The nanobody covers a mixed surface on the double-stranded RNA-binding (DRBM) domain of ribonuclease 3 from Phocaeicola vulgatus. A strand with exposed backbone runs through the site, with glutamates along and beside it, a short loop at one end, and helices presenting lysines nearby. All the structures and binding effects here come from computer-built interfaces, and none has been measured.

Target sequence: NFKSKLIEWSQKNRFEVTFELITQSHDQGYNPTFESEVLVEGISGGKGTGYSKKESQQMAARVALGKIKN

Starting nanobody: EVQLVESGGGVVQPGGSLRLSCAASGFTIRNFNLYWYRQAAGIERELIASIGHTGRIRYVDSVKGRFTISRDNSENTMYLQMNSLRAEDTGLYYCTAEKIYTLYDPSTEDIEYWGQGTLVTVSS

The two are predicted to dock like this:
């Protein structure tokens, strides 16, 4: 779970990590799509999309975790 | 008890204005991201505006330039100023509060509160 991993990283390293929902859009007759952004110390750590808010947050966290490892 | 209570809805003519309020009780909004959704008859709720705990604001294109979201952490209240109202703005407006994860509150439980909604009718 990328969201949990990023939160664990934030607690260990004492960085503030927050998620914000950017968009929730529907095409007629389709499942909604969500886009979330993760902020690390108030700076964008990445964005992600999904078919649920949780999924979009996990994808945003995945992007942020990739940046930290680099 | 935790509550979000919307108020300020009503009937208004096209081109008119309404100001919605979302008062929180049982928790403080400081560590929450806040959102307005609307739901027109026969369609799913749509996110129309957001204001993050840091004050970062976003709008969907259909309301941008006409609606203004704000928050007042000291009054524990969020607002939506709606100007230049159109018939398509008719719907039930909900406020929501989404808890953020912080170093000072490390709970991993997802917490999201929803209001009951306030009805906005724009009719000629």
């Amino acid at each position: 779970n990328f969201k949990s991993k990023l939160i664990e990283w934030s607690q260990k390293n004492r960085f503030e990590v927050t998620f914000e929902l950017i968009t929730q859009s529907h095409d007629q007759g389709y499942n909604p799509t969500f886009e979330s952004e993760v902020l690390v110390e108030g700076i964008s750590g990445g964005k992600g999309t999904g078919y649920s808010k949780k999924e979009s947050q996990q994808m945003a966290a995945r992007v942020a975790l990739g940046k930290i490892k680099n | 008890e935790v509550q979000l209570v919307e108020s300020g809805g009503g009937v208004v003519q096209p081109g008119g204005s309404l100001r919605l309020s979302c008062a929180a009780s049982g928790f403080t909004i400081r560590n929450f991201n806040l959102y307005w959704y609307r739901q027109a008859a026969g369609i799913e709720r749509e996110l129309i505006a957001s204001i993050g705990h840091t004050g970062r604001i976003r709008y969907v294109d259909s309301v941008k330039g006409r609606f203004t979201i704000s928050r007042d952490n000291s009054e524990n209240t969020m607002y939506l100023q709606m100007n230049s109202l159109r018939a398509e703005d008719t719907g039930l407006y909900y406020c929501t509060a989404e808890k953020i994860y912080t170093l000072y509150d490390p709970s991993t439980e997802d917490i999201e509160y929803w209001g009951q909604g306030t009805l906005v009718t724009v009719s000629s």

Numbering is sequential along each chain and follows no antibody scheme. At the start, the binder's Asn33 and Tyr35 hydrogen-bond to the backbone of target Phe19 and Leu21, respectively. Arginines in CDR2 meet the target's glutamates, while CDR3 supplies nonpolar packing and acidic partners for the lysines.

## Round 1: L103P

If L103P is tested, it should come out ahead of the starting design. Leu103, in CDR3, rests against the target loop at Arg14 and Phe15, and proline keeps that contact while adding Glu16. Elsewhere, binder His53 gains a hydrogen bond to target Glu16, Arg56 a salt bridge to target Glu20, and the Arg45 backbone a hydrogen bond to target Gln24. Proline restricts the backbone, which may help CDR3 seat the whole nanobody. This becomes the best design so far.

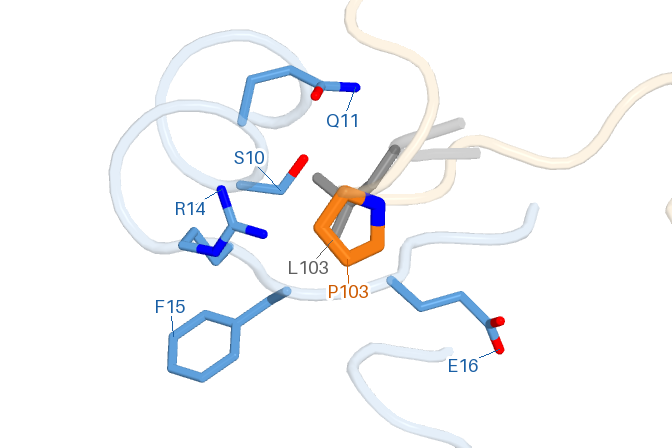
L103P, with the old side chain in gray, the new one in orange, and target residues including Arg14, Phe15 and Glu16 in blue. Each close-up shows one of several predicted models, with close polar atoms joined by dashes; the description keeps to bonds found in a majority of the models.

## Round 2: N33P and P103R

The modelled interface after N33P and P103R is plausibly far less stable than that of the best design so far. In CDR1, Pro33 lies against target Glu20 without asparagine's hydrogen bond to Phe19. Binder Arg103 only grazes the loop that proline fitted, and the new His53 and Arg56 bonds disappear. Either substitution could be responsible, and neither is kept.

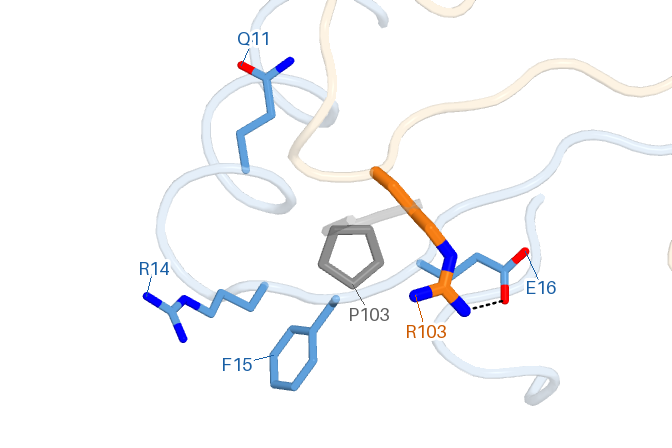
P103R beside target Gln11, Arg14, Phe15 and Glu16.

## Round 3: R56S, P103V and S107R

With R56S, P103V and S107R, binding is predicted to be much looser. The variant cannot be placed reliably, so its contacts are unknown. Serine lacks the charge and reach that let binder Arg56 pair with target Glu20 and Glu37, a likely cost. However, CDR3 also loses Pro103 and gains a bulky arginine where Ser107 skimmed target Gln11.

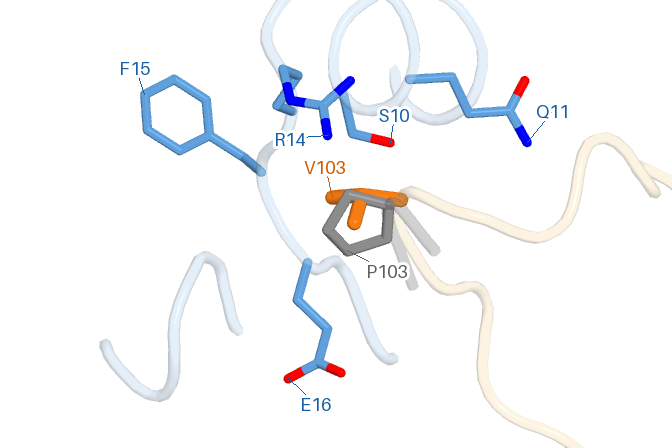
P103V with target Ser10, Gln11 and Arg14 through Glu16.

## Round 4: I100F

The computed effect of I100F is unfavorable for binding. At this CDR3 position both side chains lie against target Glu16 and Thr18, but with phenylalanine the binder's neighboring Tyr101 stops packing against target Val17. The larger ring may disturb how this stretch sits along the strand, so Ile100 stays.

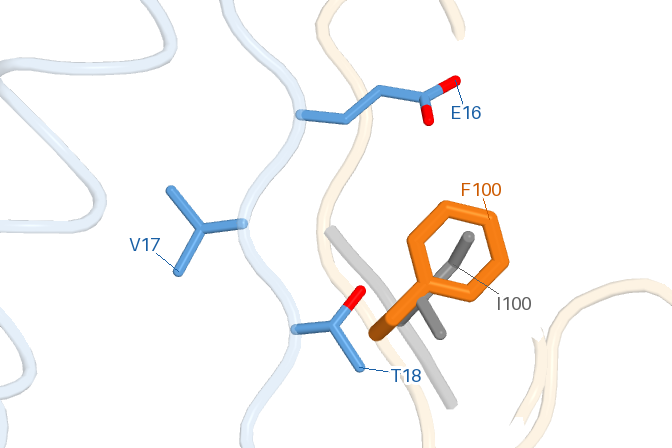
I100F against target Glu16, Val17 and Thr18.

## Round 5: Y35L and R56F

For Y35L with R56F, the prediction is sharply reduced binding. No dependable arrangement of the complex emerges, so we can reason only from the old contacts. Leucine in CDR1 has no hydroxyl to offer the backbone of target Leu21, and phenylalanine in CDR2 cannot form salt bridges with target Glu20 and Glu37. Either loss could matter.

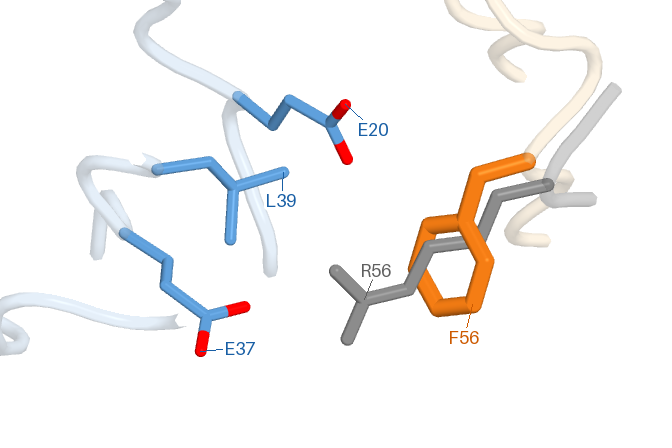
R56F near target Glu20, Glu37 and Leu39.

## Round 6: P103L, D105S and P106S

If tested, P103L with D105S and P106S should fall behind the best design so far. Back at leucine, binder position 103 loses target Glu16. Ser105 still brushes target Gln11, whereas Ser106 has no consistent partner. Binder Arg56 picks up target Leu39, but Ile100 leaves Glu16, and Tyr101 loses its packing and backbone hydrogen bond with target Val17. Removing both prolines may leave CDR3 too flexible to lie closely along the strand.

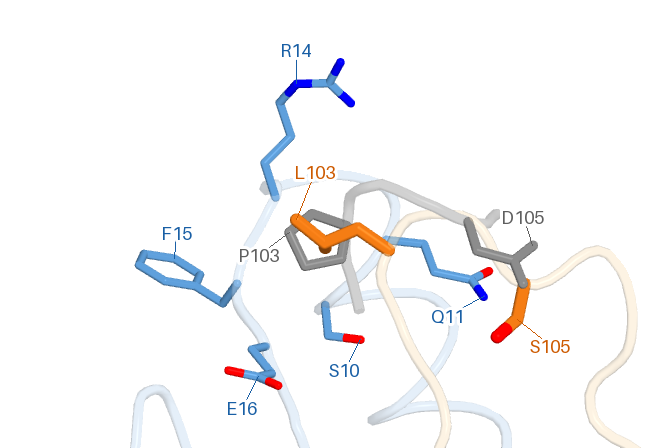
P103L and D105S with target Gln11, Arg14, Phe15 and Glu16.

## Round 7: H53R and R58K

After H53R and R58K, both in CDR2, the interface is expected to be much less stable. The variant's placement is uncertain. Previously, His53 hydrogen-bonded to target Glu16 and lay against Thr18, while Arg58 paired with target Glu20 and Glu37 and leaned on Ile22. Both replacements are positive, which suggests that this acidic patch needs a particular side-chain shape as well as complementary charge.

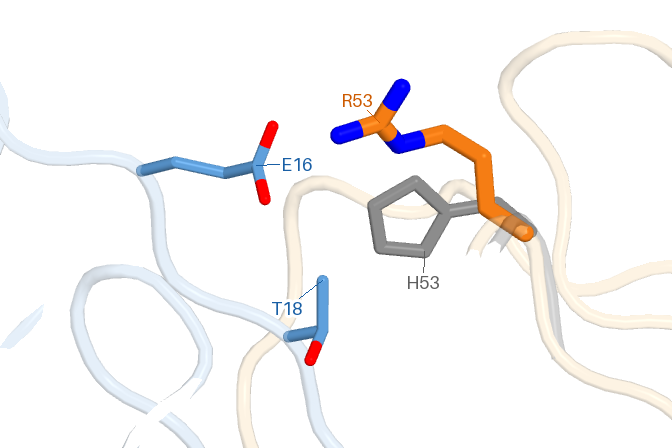
H53R laid onto the earlier design's pose, beside target Glu16 and Thr18.

## Round 8: G52S and P106T

G52S with P106T probably binds more tightly than the best design so far, according to the prediction. Position 52 in CDR2 still only grazes target Glu20, as position 106 in CDR3 does target Gln11. What changes is that the backbones of binder Asp105 and Ser107 now hydrogen-bond to Gln11. Releasing the proline may let the loop turn toward this helix, though the serine could contribute too. Both substitutions are carried forward.

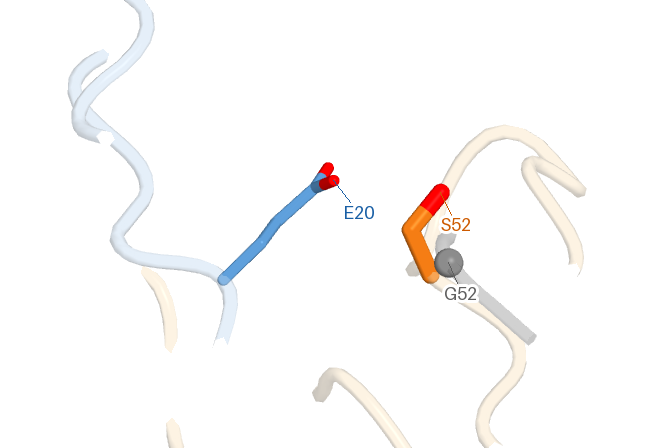
G52S next to target Glu20.

## Round 9: H53Y, Y101W and E112Y

Together, H53Y, Y101W and E112Y are computed to be about neutral for binding. Binder Tyr53 reproduces histidine's contacts. Trp101 keeps the backbone hydrogen bond to target Val17 and the packing against Lys3, Ile7 and Phe19, though not against Val17 itself. In CDR3, Tyr112 gives up the salt bridge to target Lys53. Binder Asn33 gains a hydrogen bond to target Thr18, and Ile100 slips off Glu16. Gains and losses may cancel, and the round 8 design stays.

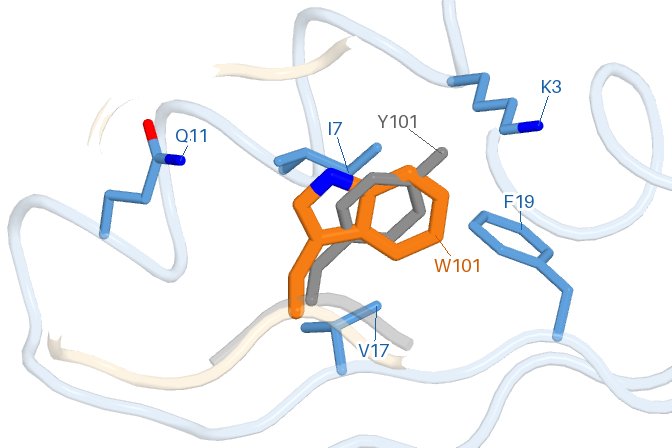
Y101W among target Lys3, Ile7, Gln11, Val17 and Phe19.

## Round 10: N33V, S52A and E112D

The predicted call on N33V, S52A and E112D is enhanced binding. Binder Val33 trades the hydrogen bond to target Phe19 for packing against Glu20, which Ala52, like the serine, only brushes. Asp112 keeps the salt bridge to target Lys53 on a shorter side chain, while the binder's Ser107 backbone lets go of Gln11. These contacts do not readily explain the gain, and no single substitution can be credited. All three enter the best design so far.

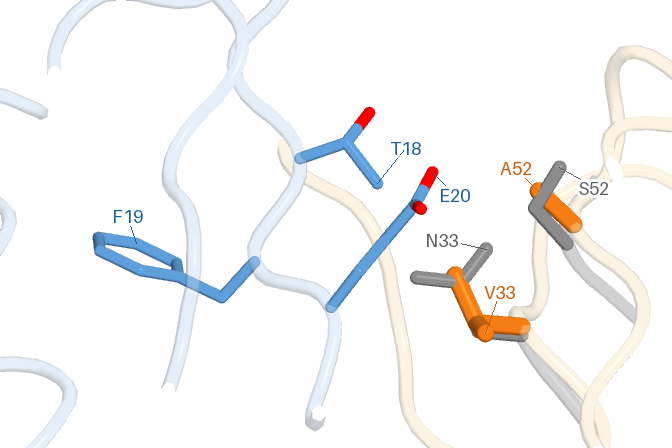
N33V and S52A alongside target Thr18, Phe19 and Glu20.

## Round 11: E98M, S107T and T108S

Put to the test, E98M with S107T and T108S should trail the new best design by a wide margin. In CDR3, Glu98 forms a salt bridge with target Lys53 and a hydrogen bond with Gln57, whereas methionine merely rests on the lysine. Binder Ser108 loses threonine's packing against target Ile7, and both position 107 and the Asp105 backbone part from target Gln11. The lost charge pair is a reasonable suspect, but it is not tested alone.

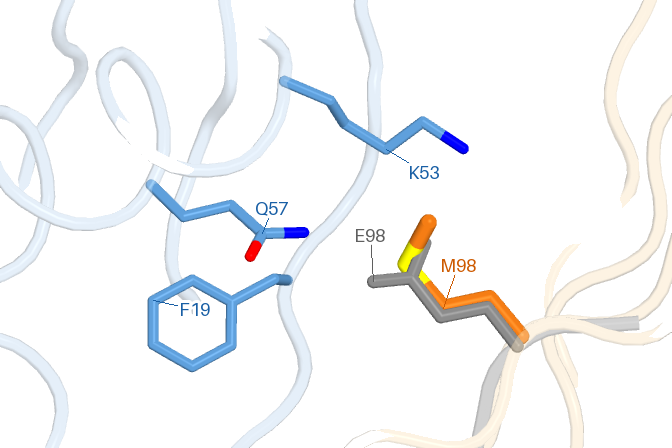
E98M with target Phe19, Lys53 and Gln57.

## Round 12: S50T and I100L

S50T with I100L plausibly leaves the modelled interface far less stable. Thr50 in CDR2 skims target Leu21 as serine did, and Leu100 retains target Glu16 and Thr18. As with I100F, binder Tyr101 loses its packing against target Val17. That seems too little to explain so large a drop, and one or both positions may be sensitive to side-chain branching.

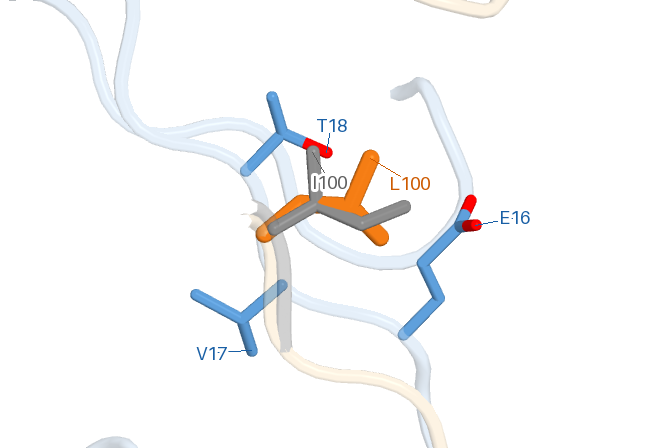
I100L beside target Glu16, Val17 and Thr18.

## Round 13: Y35E, P103D and D110Y

Expect much looser binding from Y35E, P103D and D110Y. Binder Glu35 abandons target Leu21 for a salt bridge with Lys53, Asp103 holds only Arg14 of the target loop, and Tyr110 in CDR3 replaces a salt bridge to target Lys3 with simple packing. Framework Tyr37 picks up Leu21, but other binder residues lose packing at target Thr18, Ile22 and Val17. The new charge pair apparently cannot repay such widespread disruption.

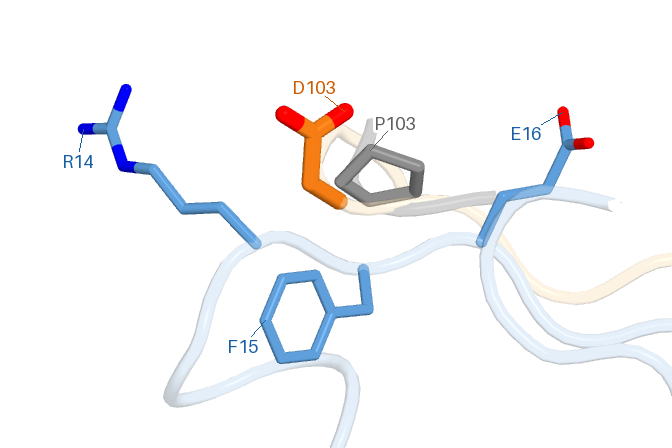
P103D against target Arg14, Phe15 and Glu16.

## Round 14: I100M and Y101G

The predicted effect of I100M with Y101G is strongly unfavorable for binding. There is no trustworthy model of how this variant sits. Binder Tyr101 normally lies against target Lys3, Ile7, Val17 and Phe19, spanning helix and strand. Glycine removes that ring and probably loosens the backbone that pairs with Val17, while the flexible methionine at position 100 may add to the cost.

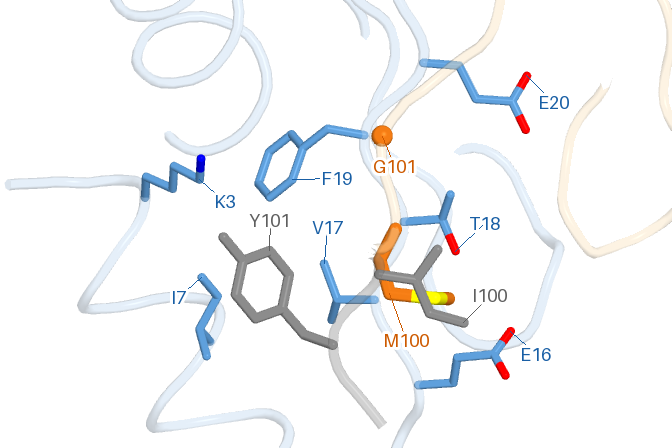
I100M and Y101G laid onto the earlier design's pose, with target Lys3, Ile7 and Glu16 through Glu20.

## Round 15: Y35R, S50D and Y101N

For Y35R, S50D and Y101N, the computed verdict is greatly reduced binding. Again the complex cannot be modelled with confidence. The binder loses the tyrosine that held target Leu21 and the one that spanned helix and strand, and it gains a charge where Ser50 lay near Leu21. Any of these could be damaging.

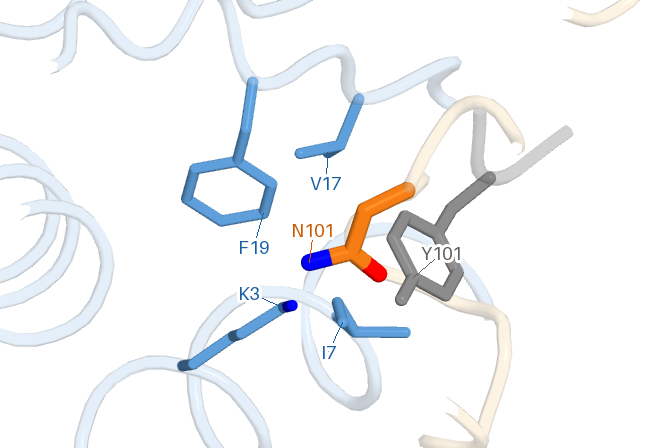
Y101N laid onto the earlier design's pose, among target Lys3, Ile7, Val17 and Phe19.

## Round 16: I100V

If I100V is tested, it should come out roughly level with the best design so far. Valine keeps the packing against target Glu16 and Thr18, although binder Arg58 loses touch with target Ile22. Valine and isoleucine both branch at the beta carbon, unlike phenylalanine, leucine and methionine, so that shape may be what suits the site. Ile100 is retained.

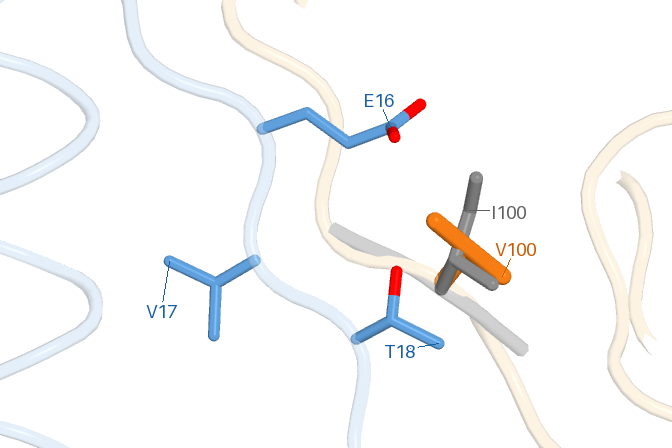
I100V with target Glu16, Val17 and Thr18.

## Round 17: S50D

The interface after S50D is predicted to be far less stable. Aspartate, like serine, makes only glancing contact with target Leu21, so the contacts offer no explanation. A carboxylate may be costly to strip of water beside a nonpolar side chain. This substitution alone could account for much of the drop in round 15, and Ser50 stays.

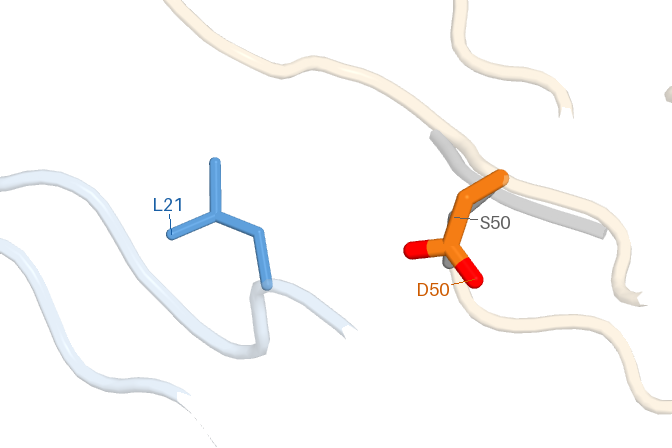
S50D next to target Leu21.

## What the target wants

The best design overall is the one from round 10, which differs from the start by N33V, G52A, L103P, P106T and E112D. It is predicted to bind far better than the starting nanobody, and its interface is modelled with confidence.

Final sequence: EVQLVESGGGVVQPGGSLRLSCAASGFTIRNFVLYWYRQAAGIERELIASIAHTGRIRYVDSVKGRFTISRDNSENTMYLQMNSLRAEDTGLYYCTAEKIYTPYDTSTEDIDYWGQGTLVTVSS

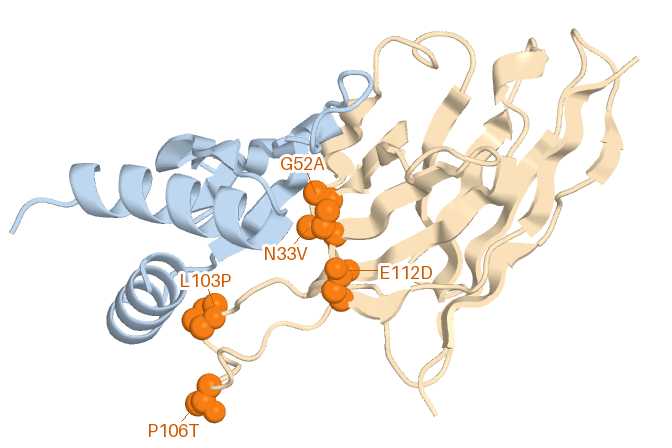
The whole final complex, with the target in pale blue, the binder in pale orange, and side chains that differ from the start as orange spheres.

The predictions favor a binder that holds the target strand at both Leu21 and Val17, through the Tyr35 side chain and the backbone of residue 101. They favor an aromatic ring at 101, a compact beta-branched residue at 100, and proline at 103 against the target loop. Of these, only the preferences at 100 and 103 rest on single substitutions. The binder's Val33, Ala52 and Thr106 belong to favorable combinations, with their individual shares unknown.

Around this core, the favored designs match the target's charges: binder Arg56 and Arg58 face Glu20 and Glu37, binder Glu98 and Asp112 face Lys53, and binder Asp110 faces Lys3. The predictions argue against an acid at position 50, where a small neutral serine serves, and against a bulky ring at 100. They also disfavor every combination tried that removes Tyr35, the ring at 101, Arg56, Arg58 or Glu98.